Biochemist: What is the target, and where does the binder sit?

Structural biologist: It is a bacterial 8-oxo-dGTP diphosphatase. The site combines proline-rich loops, exposed leucines and helices bearing charged side chains.

Biochemist: Here is the target sequence: MAERFLQPDGHLHGVVVACQRADGRWLMIRRSSSVPAPLKVCFPGGALDEGEDQETTLVREMQEELGAIVEPIQCVWNHRWPDRALTLWGWLAELKSTTLTPSPDEVHEILWLSETEALSHPDVLPNTDKFLAALRQAMG

And the starting design, a 69-residue minibinder: MNETPEERERRRRILKRRLKELAERLGLSGGELGITEEDIDFIVDNWPLPADATPKQMVEAYIAVAIER

Predicted complex (target, then binder):
């Protein structure tokens, strides 16, 4: 039961999910005041369960946090902490929903931010700049 | 949060024990550089995790503290 969060390499793995609106802004969230790293700004996402692939995880997490229907496009980034048991995977995805229903237990507010706004946001989580750079490179 | 000092200490004791146990079961404690005692103290002292936090909530705390380091 407890091991359902580990992958075969003994690490926790998570996904972060980037959906871009037609005006170029990214779907981001401010985290709930009731969760770890409260009120920080980040891309939505979550931890992989044991045996779950990244695409299944990102679809599940977007539905849970935002009521969002998404289609995964491409993994464009990963960041592995060999000195921590954690790897993050960054995915480009297409938002298929026109209406979002944020879960108030997990999401304080939805933010549509440009790259510049996200990079300068005082509450943005570390490594957001690296994922944004990978997104820019993948989109060419 | 409007916890009494006694309620705060009880929550901290329960959470610290539960976070240590889960991290050990997951292989995230000890060794070179998993989730340290200092990380657990940080989580318990600074973040709004309830004493009855679910395993998913605790794992999310591990991920968040590793990112924030």
């Amino acid at each position: 039961m407890a091991e359902r969060f580990l992958q075969p390499d003994g690490h926790l793995h998570g996904v972060v999910v980037a959906c871009q609106r037609a005006d170029g802004r990214w779907l981001m969230i401010r985290r709930s005041s009731s969760v770890p790293a409260p009120l920080k700004v980040c891309f939505p996402g979550g931890a992989l369960d044991e045996g779950e692939d990244q695409e299944t995880t990102l679809v599940r997490e977007m539905q849970e946090e935002l009521g969002a229907i998404v289609e995964p496009i491409q993994c464009v980034w990963n960041h592995r902490w060999p000195d921590r048991a954690l790897t993050l995977w960054g995915w480009l995805a297409e938002l298929k929903s026109t209406t979002l229903t944020p879960s108030p237990d997990e999401v304080h507010e939805i933010l549509w931010l440009s790259e510049t706004e996200a990079l300068s946001h005082p509450d943005v989580l570390p490594n957001t700049d690296k994922f944004l750079a990978a997104l820019r490179q993948a989109m060419g | 949060m409007n916890e009494t000092p006694e309620e705060r200490e009880r929550r901290r004791r329960i959470l610290k024990r539960r976070l240590k146990e889960l991290a050990e079961r997951l292989g995230l404690s000890g060794g070179e550089l998993g989730i340290t005692e200092e990380d657990i103290d940080f989580i318990v002292d600074n973040w709004p995790l309830p004493a009855d936090a679910t395993p998913k909530q605790m794992v999310e705390a591990y991920i968040a503290v590793a990112i924030e380091r």

What kind of evidence do we have?

Structural biologist: Every structure and outcome here comes from a computational prediction, with no assay behind it.

Biochemist: The first mutant of the binder has lysine in place of Leu22 and arginine in place of Lys56. What happens?

Structural biologist: Leu22, in helix 1, grazes target Ala2. Lys56, in helix 3, rests on target Phe5 and pairs with Glu61. The predicted effect is neutral, so the starting design remains the current lead. Lys22 only brushes the target, while Arg56 adds a salt bridge to target Asp49, apparently to little benefit.

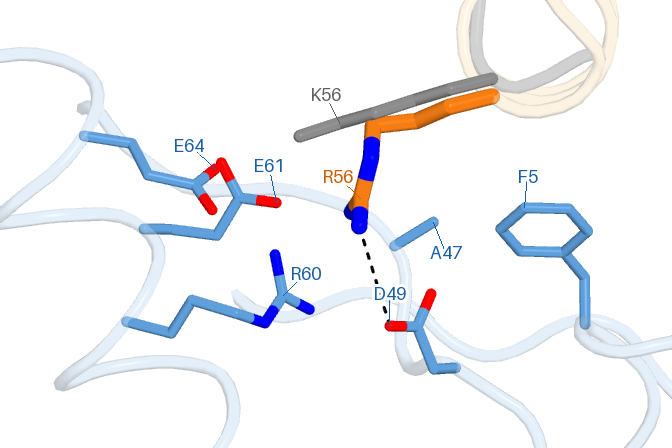
Arginine in place of Lys56 near target Phe5, Asp49 and Glu61, with the old side chain gray, the new one orange and target residues blue. Each close-up shows one of several predicted models, with close polar atoms joined by dashes; the text goes by what most predictions agree on, which may be fewer bonds.

Biochemist: What about methionine in place of Leu28 and glutamate in place of Pro48?

Structural biologist: Both sit in loops, Leu28 against target Leu12 and Pro48 against target Ser34, Val35 and Pro38. This mutant is far less likely to bind, by the model. It has no reliable placement on the target, so contacts cannot tell us why.

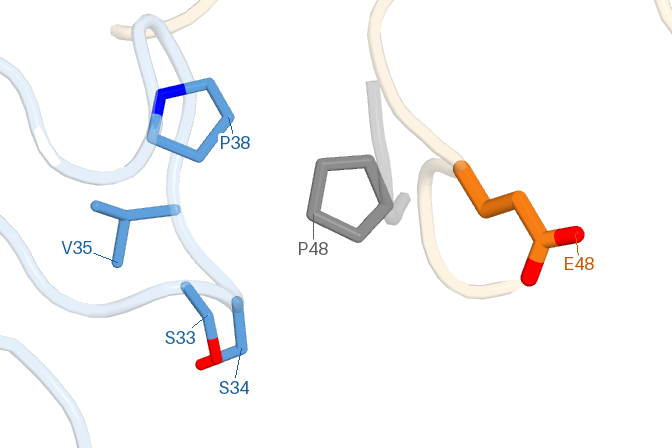
Glutamate in place of Pro48, with target Ser34, Val35 and Pro38.

Biochemist: And alanine in place of Ile35, with arginine in place of Lys56?

Structural biologist: Loop residue Ile35 just reaches target Arg84, and Lys56 meets target Phe5 and Glu61. The modelled interaction is essentially unchanged. Ala35 makes no lasting contact, and Arg56 adds a salt bridge to target Glu64. Arginine and lysine seem interchangeable here.

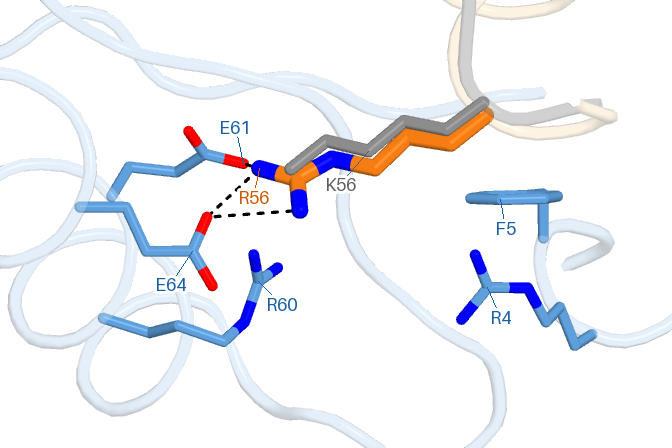
Arginine in place of Lys56, with target Phe5, Glu61 and Glu64.

Biochemist: How about histidine in place of Leu33 and methionine in place of Gln57?

Structural biologist: Leu33, in a loop, leans on target Asp83, while Gln57 in helix 3 has no stable partner. The predicted effect is positive, and this becomes the current lead. Met57 settles against target Pro36. His33 touches only lightly, but binder Gly34 gains a backbone hydrogen bond with target Asp83. Either the nonpolar cover on the proline ring or the loop's new bond could be responsible.

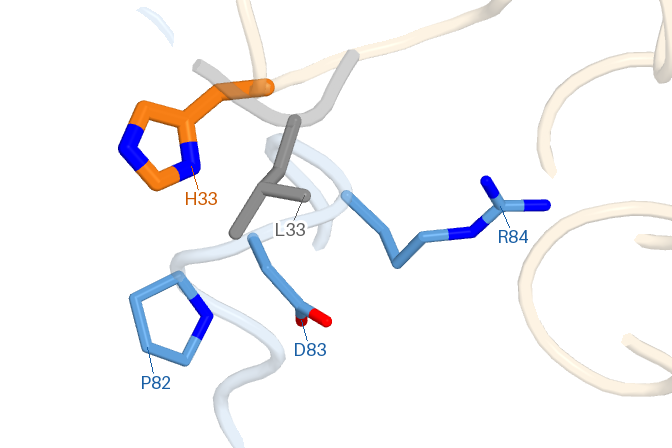
Histidine in place of Leu33, with target Pro82, Asp83 and Arg84.

Biochemist: What comes of phenylalanine in place of Leu49 and lysine in place of Pro55?

Structural biologist: Loop residue Leu49 lies on target Pro36, and Pro55, early in helix 3, meets target Phe5 in the starting design. The modelled interaction gets weaker. Phe49 still reaches Pro36, Lys55 finds no partner, and binder Tyr62 and Glu68 lose their contacts with target Leu12 and Lys40. Helix 3 may sit less well, though either change could cause that.

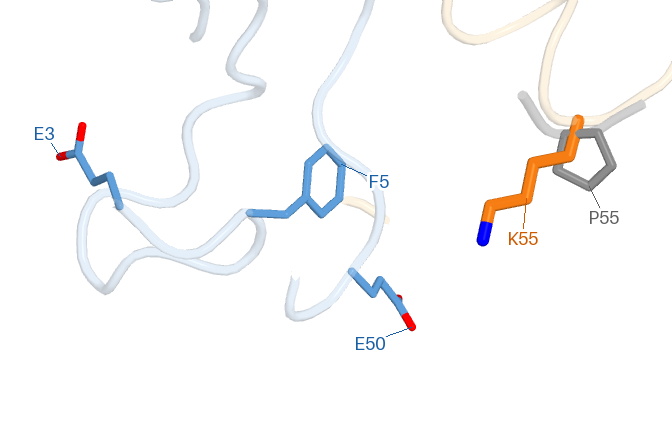
Lysine in place of Pro55, with target Glu3, Phe5 and Glu50.

Biochemist: And methionine in place of Ala64, with serine in place of Ala66?

Structural biologist: Both are in helix 3, where Ala64 touches target Pro36 and Ala66 touches target Arg84 and Leu86. The pair is predicted to strengthen binding and joins the current lead. Met64 spans target Arg31, Pro36, Ala37 and Leu125, while Ser66 keeps Arg84. Binder Glu60 also gains a salt bridge to Arg31. The long, flexible methionine probably fills space that alanine leaves empty, although its effect is not isolated.

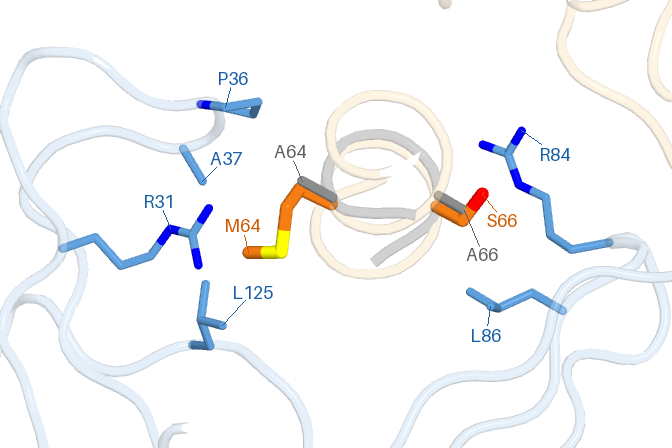
Methionine in place of Ala64 and serine in place of Ala66, with target Arg31, Pro36, Arg84 and Leu125.

Biochemist: What about serine in place of Glu32 and lysine in place of Glu60?

Structural biologist: Loop residue Glu32 skims target Asp83. Glu60, in helix 3, pairs with target Arg31 and touches Pro36. By the model, binding is about as likely as before. Ser32 stays peripheral, and Lys60 pairs with target Glu106. Having both charges within reach may let the site accept the reversal.

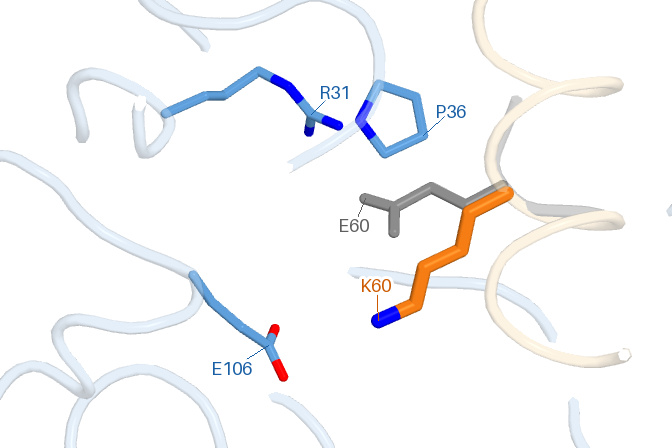
Lysine in place of Glu60, with target Arg31, Pro36 and Glu106.

Biochemist: Suppose we have arginine in place of Lys56 and phenylalanine in place of Ile63?

Structural biologist: Lys56 now pairs with target Glu61 and Glu64, and Ile63 in helix 3 nestles among target Leu12, Ala47 and Leu86. Predicted binding holds level. Arg56 adds target Asp49, while Phe63 trades Ala47 for target His13, Gly14 and Trp81. The patch seems to have room for a ring without rewarding it.

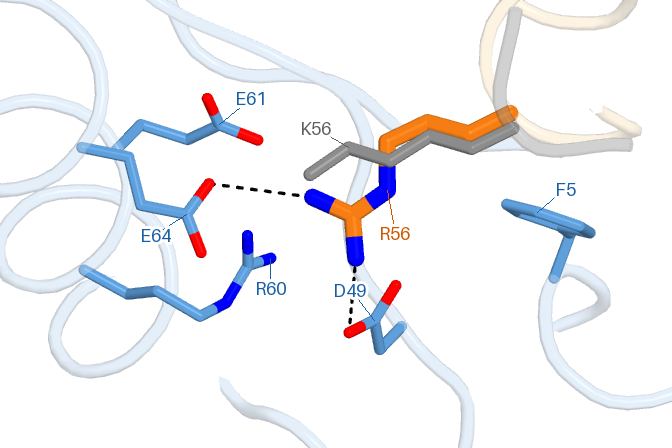
Arginine in place of Lys56, with target Asp49, Glu61 and Glu64.

Biochemist: And alanine in place of Ile35, with phenylalanine in place of Leu49?

Structural biologist: Ile35 grazes target Arg84, and Leu49 rests on target Pro36. The predicted effect is negative. Neither new side chain holds a contact, and binder His33 loses its backbone hydrogen bond with target Ala85. Phe49 is the likelier cause, since it appears in two weakened mutants while Ala35 is tolerated in another pairing.

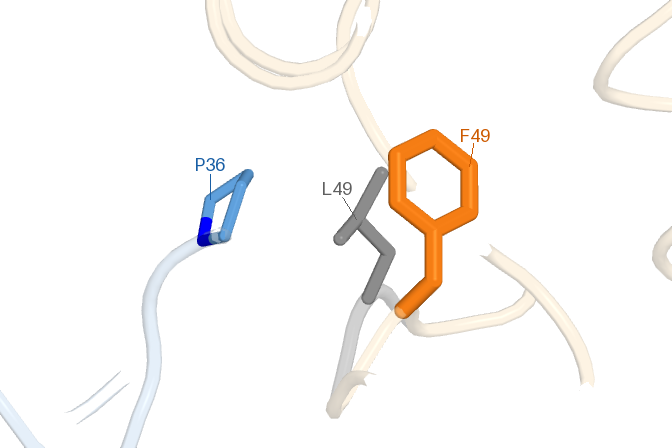
Phenylalanine in place of Leu49, with target Pro36.

Biochemist: What happens with aspartate in place of Leu26 and threonine in place of Ile67?

Structural biologist: Leu26, in helix 1, contacts target Ala2 and Leu6. Ile67, in helix 3, contacts target Trp81, Leu88 and Pro126. The modelled interaction gets much weaker. Asp26 forms a salt bridge with target Arg4, and Thr67 retains only Trp81. The new charge pair probably cannot repay the loss of hydrophobic packing in two places.

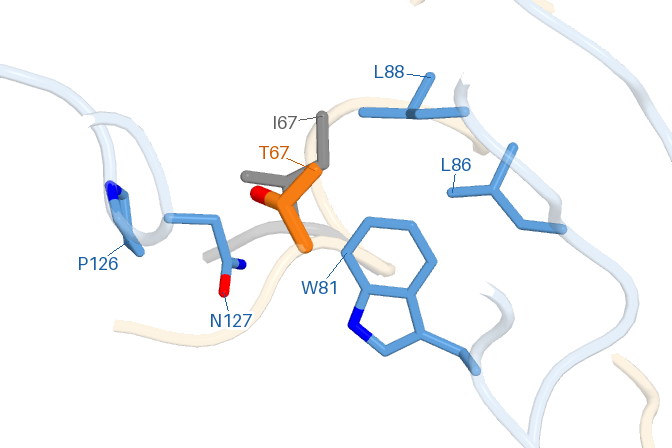
Threonine in place of Ile67, with target Trp81, Leu88 and Pro126.

Biochemist: How about proline in place of His33 and leucine in place of Glu60?

Structural biologist: His33 hydrogen-bonds to the target backbone at Pro82 and Ala85, and Glu60 pairs with target Arg31. These changes are predicted to weaken binding greatly. The binder shifts, with Pro33 lying against target Asp83 and Ala85 and Leu60 hardly reaching target Pro36. Proline lacks a backbone amide hydrogen and restricts the loop, which may explain it. The lost salt bridge alone seems insufficient, given that Lys60 also gives up Arg31.

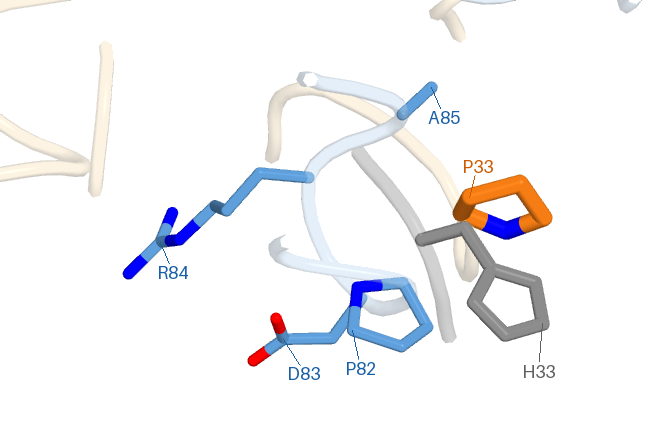
Proline in place of His33, with target Pro82, Asp83 and Ala85.

Biochemist: And phenylalanine in place of Arg25, with tryptophan in place of Glu68?

Structural biologist: Arg25, in helix 1, pairs with target Glu3. Glu68, in helix 3, pairs with target Lys40 and touches Leu125. The mutant is less likely to bind, by the model. Neither aromatic ring finds a steady partner, so the cost plausibly comes from surrendering contacts at both positions with nothing in their place.

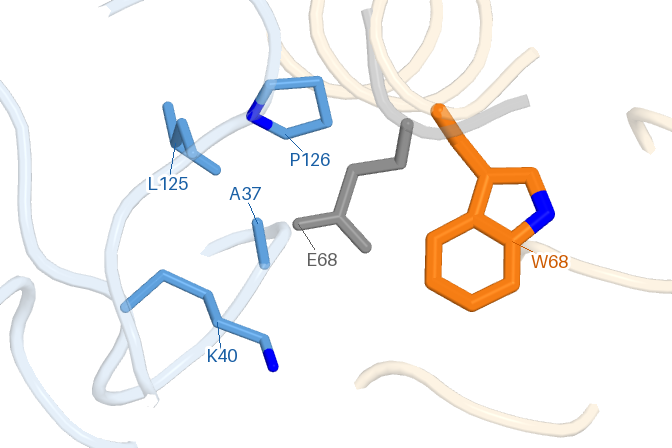
Tryptophan in place of Glu68, with target Lys40 and Leu125.

Biochemist: What of aspartate in place of Glu60 and tryptophan in place of Ala61?

Structural biologist: These helix 3 neighbours both touch target Pro36, and Glu60 also pairs with target Arg31. The predicted effect is strongly negative. Both new residues still meet Pro36, but the salt bridge goes, and binder Leu28, His33 and Leu49 lose contacts. Tryptophan may be too large for the gap, disturbing the fit elsewhere, though the shorter aspartate could contribute.

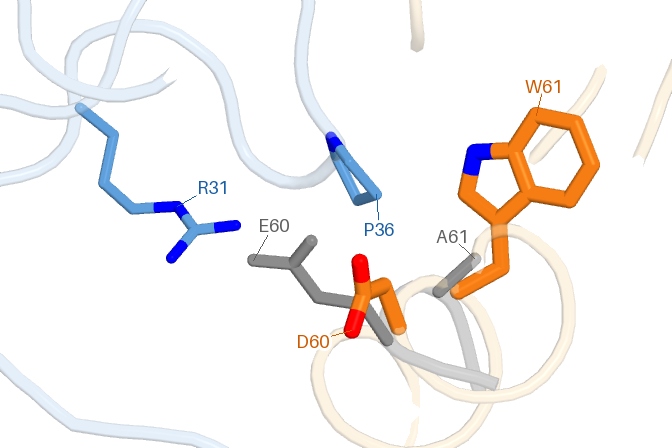
Aspartate in place of Glu60 and tryptophan in place of Ala61, with target Arg31 and Pro36.

Biochemist: And isoleucine in place of Met64, with tyrosine in place of Glu68?

Structural biologist: Met64 reaches target Arg31, Pro36, Ala37 and Leu125, while Glu68 meets target Lys40 and Leu125. Here the modelled interaction gets weaker. Ile64 keeps only Pro36, and Tyr68 lies against target Leu125 and Pro126. The shorter, branched isoleucine probably lacks methionine's reach, but tyrosine may share the blame.

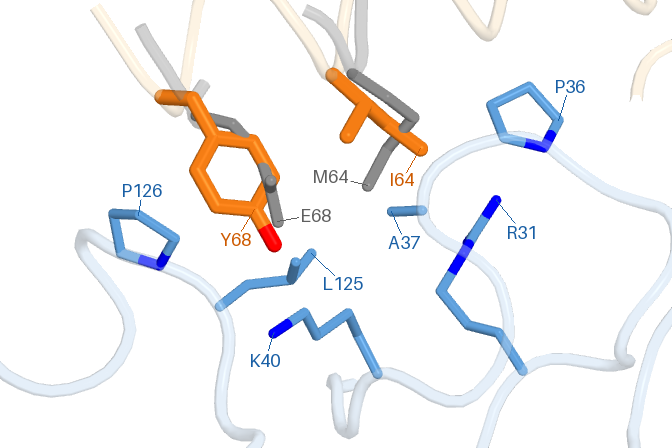
Isoleucine in place of Met64 and tyrosine in place of Glu68, with target Pro36, Lys40 and Leu125.

Biochemist: What about phenylalanine in place of Leu28 and serine in place of His33?

Structural biologist: Leu28 touches target Leu12, and His33 bonds to the target backbone at Pro82 and Ala85. There is no appreciable predicted effect. Phe28 moves onto Ala85, while Ser33 and binder Gly34 hydrogen-bond to the backbone of target Asp83. One set of loop hydrogen bonds appears to substitute for another.

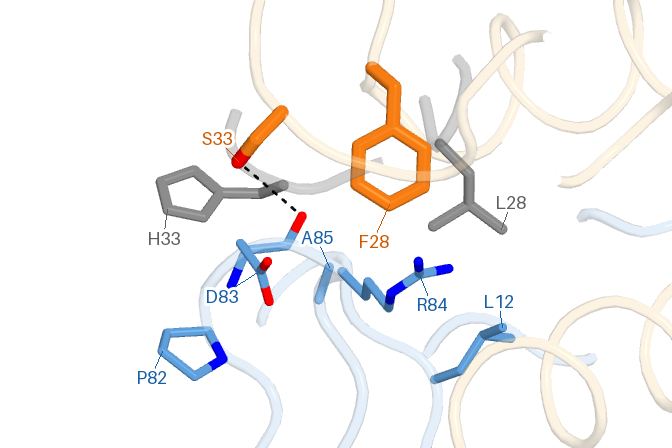
Serine in place of His33 and phenylalanine in place of Leu28, with target Leu12, Asp83 and Ala85.

Biochemist: How about phenylalanine in place of Tyr62 and leucine in place of Ser66?

Structural biologist: In helix 3, Tyr62 only brushes target Leu12, and Ser66 lies against target Arg84. The modelled interaction gets stronger, making this the current lead. Phe62 sits against Leu12, and Leu66 contacts target Arg84 and Leu86, with a backbone hydrogen bond to Arg84. Shedding two hydroxyls likely suits this leucine-rich surface, even though binder Asp39 loses its salt bridge to Arg84.

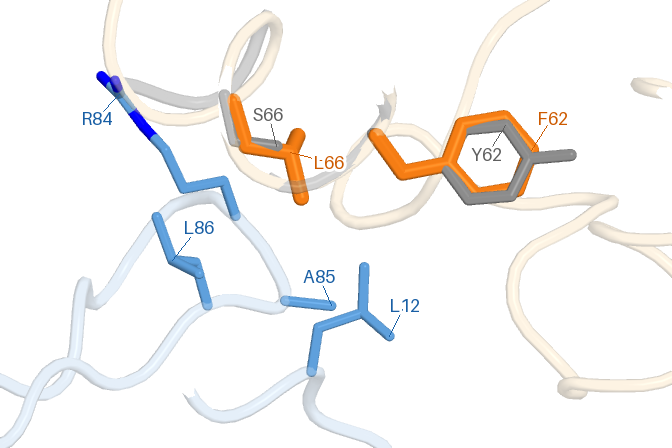
Leucine in place of Ser66 and phenylalanine in place of Tyr62, with target Leu12, Arg84 and Leu86.

Biochemist: And glutamine in place of both Pro48 and Glu68?

Structural biologist: Pro48 covers target Ser34, Val35 and Pro38, and Glu68 meets target Lys40 and Leu125. The model finds binding about equally likely. Gln48 has no stable contact, though binder Leu49 picks up Val35, and Gln68 rests on target Leu125 and Pro126. Neither the proline's contacts nor the Lys40 salt bridge looks essential in this design.

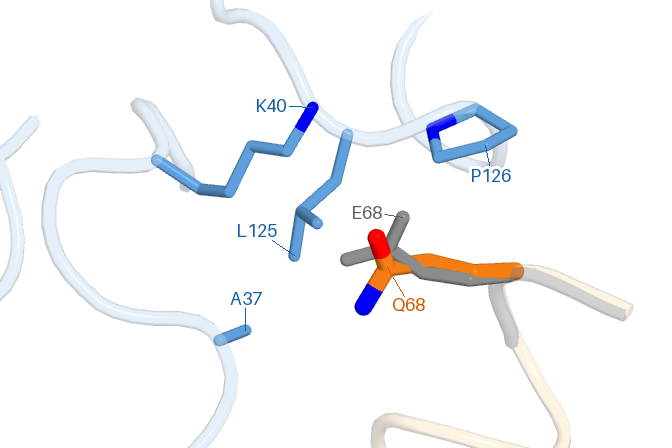
Glutamine in place of Glu68, with target Lys40, Leu125 and Pro126.

Biochemist: What comes of alanine in place of Met57 and arginine in place of Ile67?

Structural biologist: Met57 lies on target Pro36, and Ile67 on target Leu88, Pro126 and Asn127. The combination is predicted to weaken binding. Ala57 scarcely reaches Pro36. Arg67 runs along target Leu86, Leu88 and Leu125 and hydrogen-bonds to the Pro126 backbone. Placing a charge among leucines may be costly, as may uncovering Pro36.

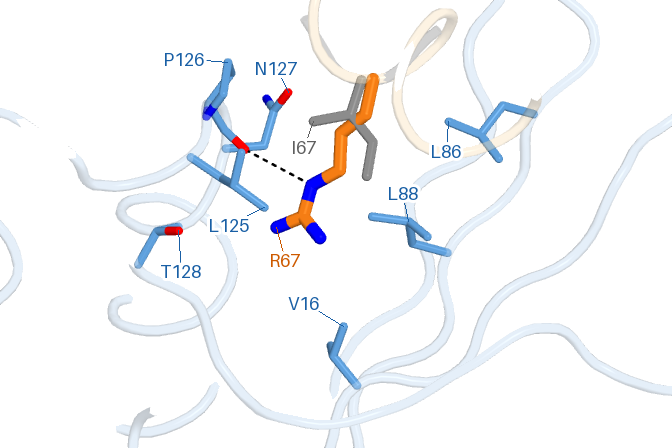
Arginine in place of Ile67, with target Leu86, Leu88, Leu125 and Pro126.

Biochemist: And serine in place of both Lys56 and Glu68?

Structural biologist: Lys56 forms salt bridges with target Glu61 and Glu64, and Glu68 with target Lys40. The modelled interaction stays about the same. Ser56 hydrogen-bonds to target Arg4, and Ser68 grazes target Pro126. Those salt bridges seem to add little, perhaps because water competes for the charges and Lys56 also sits near the like-charged target Arg60.

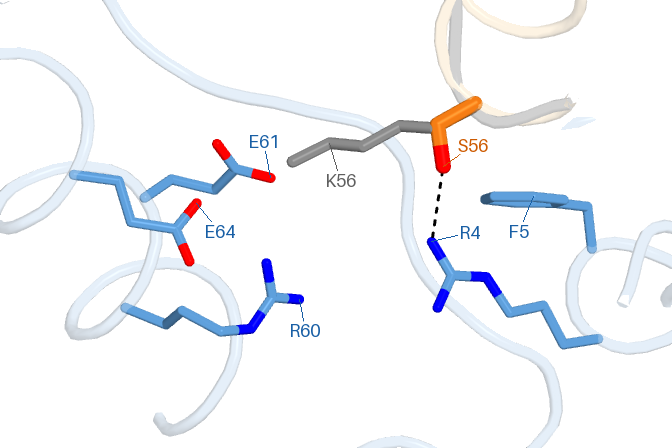
Serine in place of Lys56, with target Arg4, Arg60, Glu61 and Glu64.

Biochemist: Which design is best overall?

Structural biologist: The current lead, with histidine in place of Leu33, methionine in place of both Gln57 and Ala64, phenylalanine in place of Tyr62 and leucine in place of the original Ala66. By the model, it is far more likely to bind than the starting design.

Its sequence is: MNETPEERERRRRILKRRLKELAERLGLSGGEHGITEEDIDFIVDNWPLPADATPKMMVEAFIMVLIER

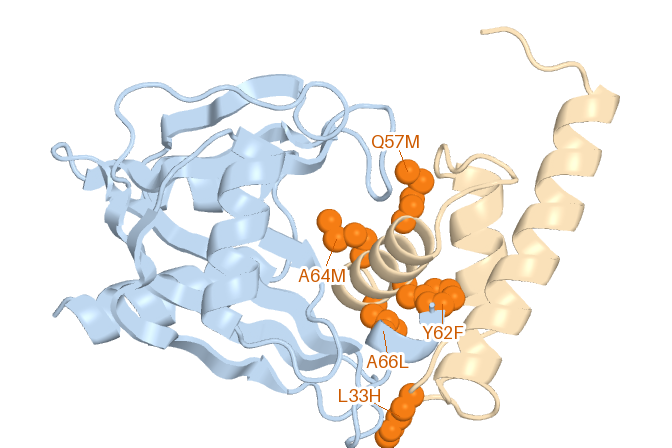
The whole final complex, with the target pale blue, the binder pale orange and side chains that differ from the start as orange spheres.

Biochemist: So what does this target want from a binder?

Structural biologist: The predictions favor broad nonpolar contact along helix 3, although paired changes leave individual credit uncertain. That means long, flexible methionines at binder positions 57 and 64 around target Pro36, with a small residue at 61 and leucine at 49. They also favor hydrophobic side chains at 62, 63, 66 and 67 against target Leu12, Leu86 and Leu88, leucine at 26 by the target's amino terminus, and a residue at 33 that can hydrogen-bond to the target backbone between Pro82 and Ala85.

The charges at binder positions 56, 60 and 68 appear negotiable. The predictions disfavor mutants carrying bulky rings at 49, 61 or 68, proline at 33, isoleucine at 64, or polar and charged residues at 26 and 67.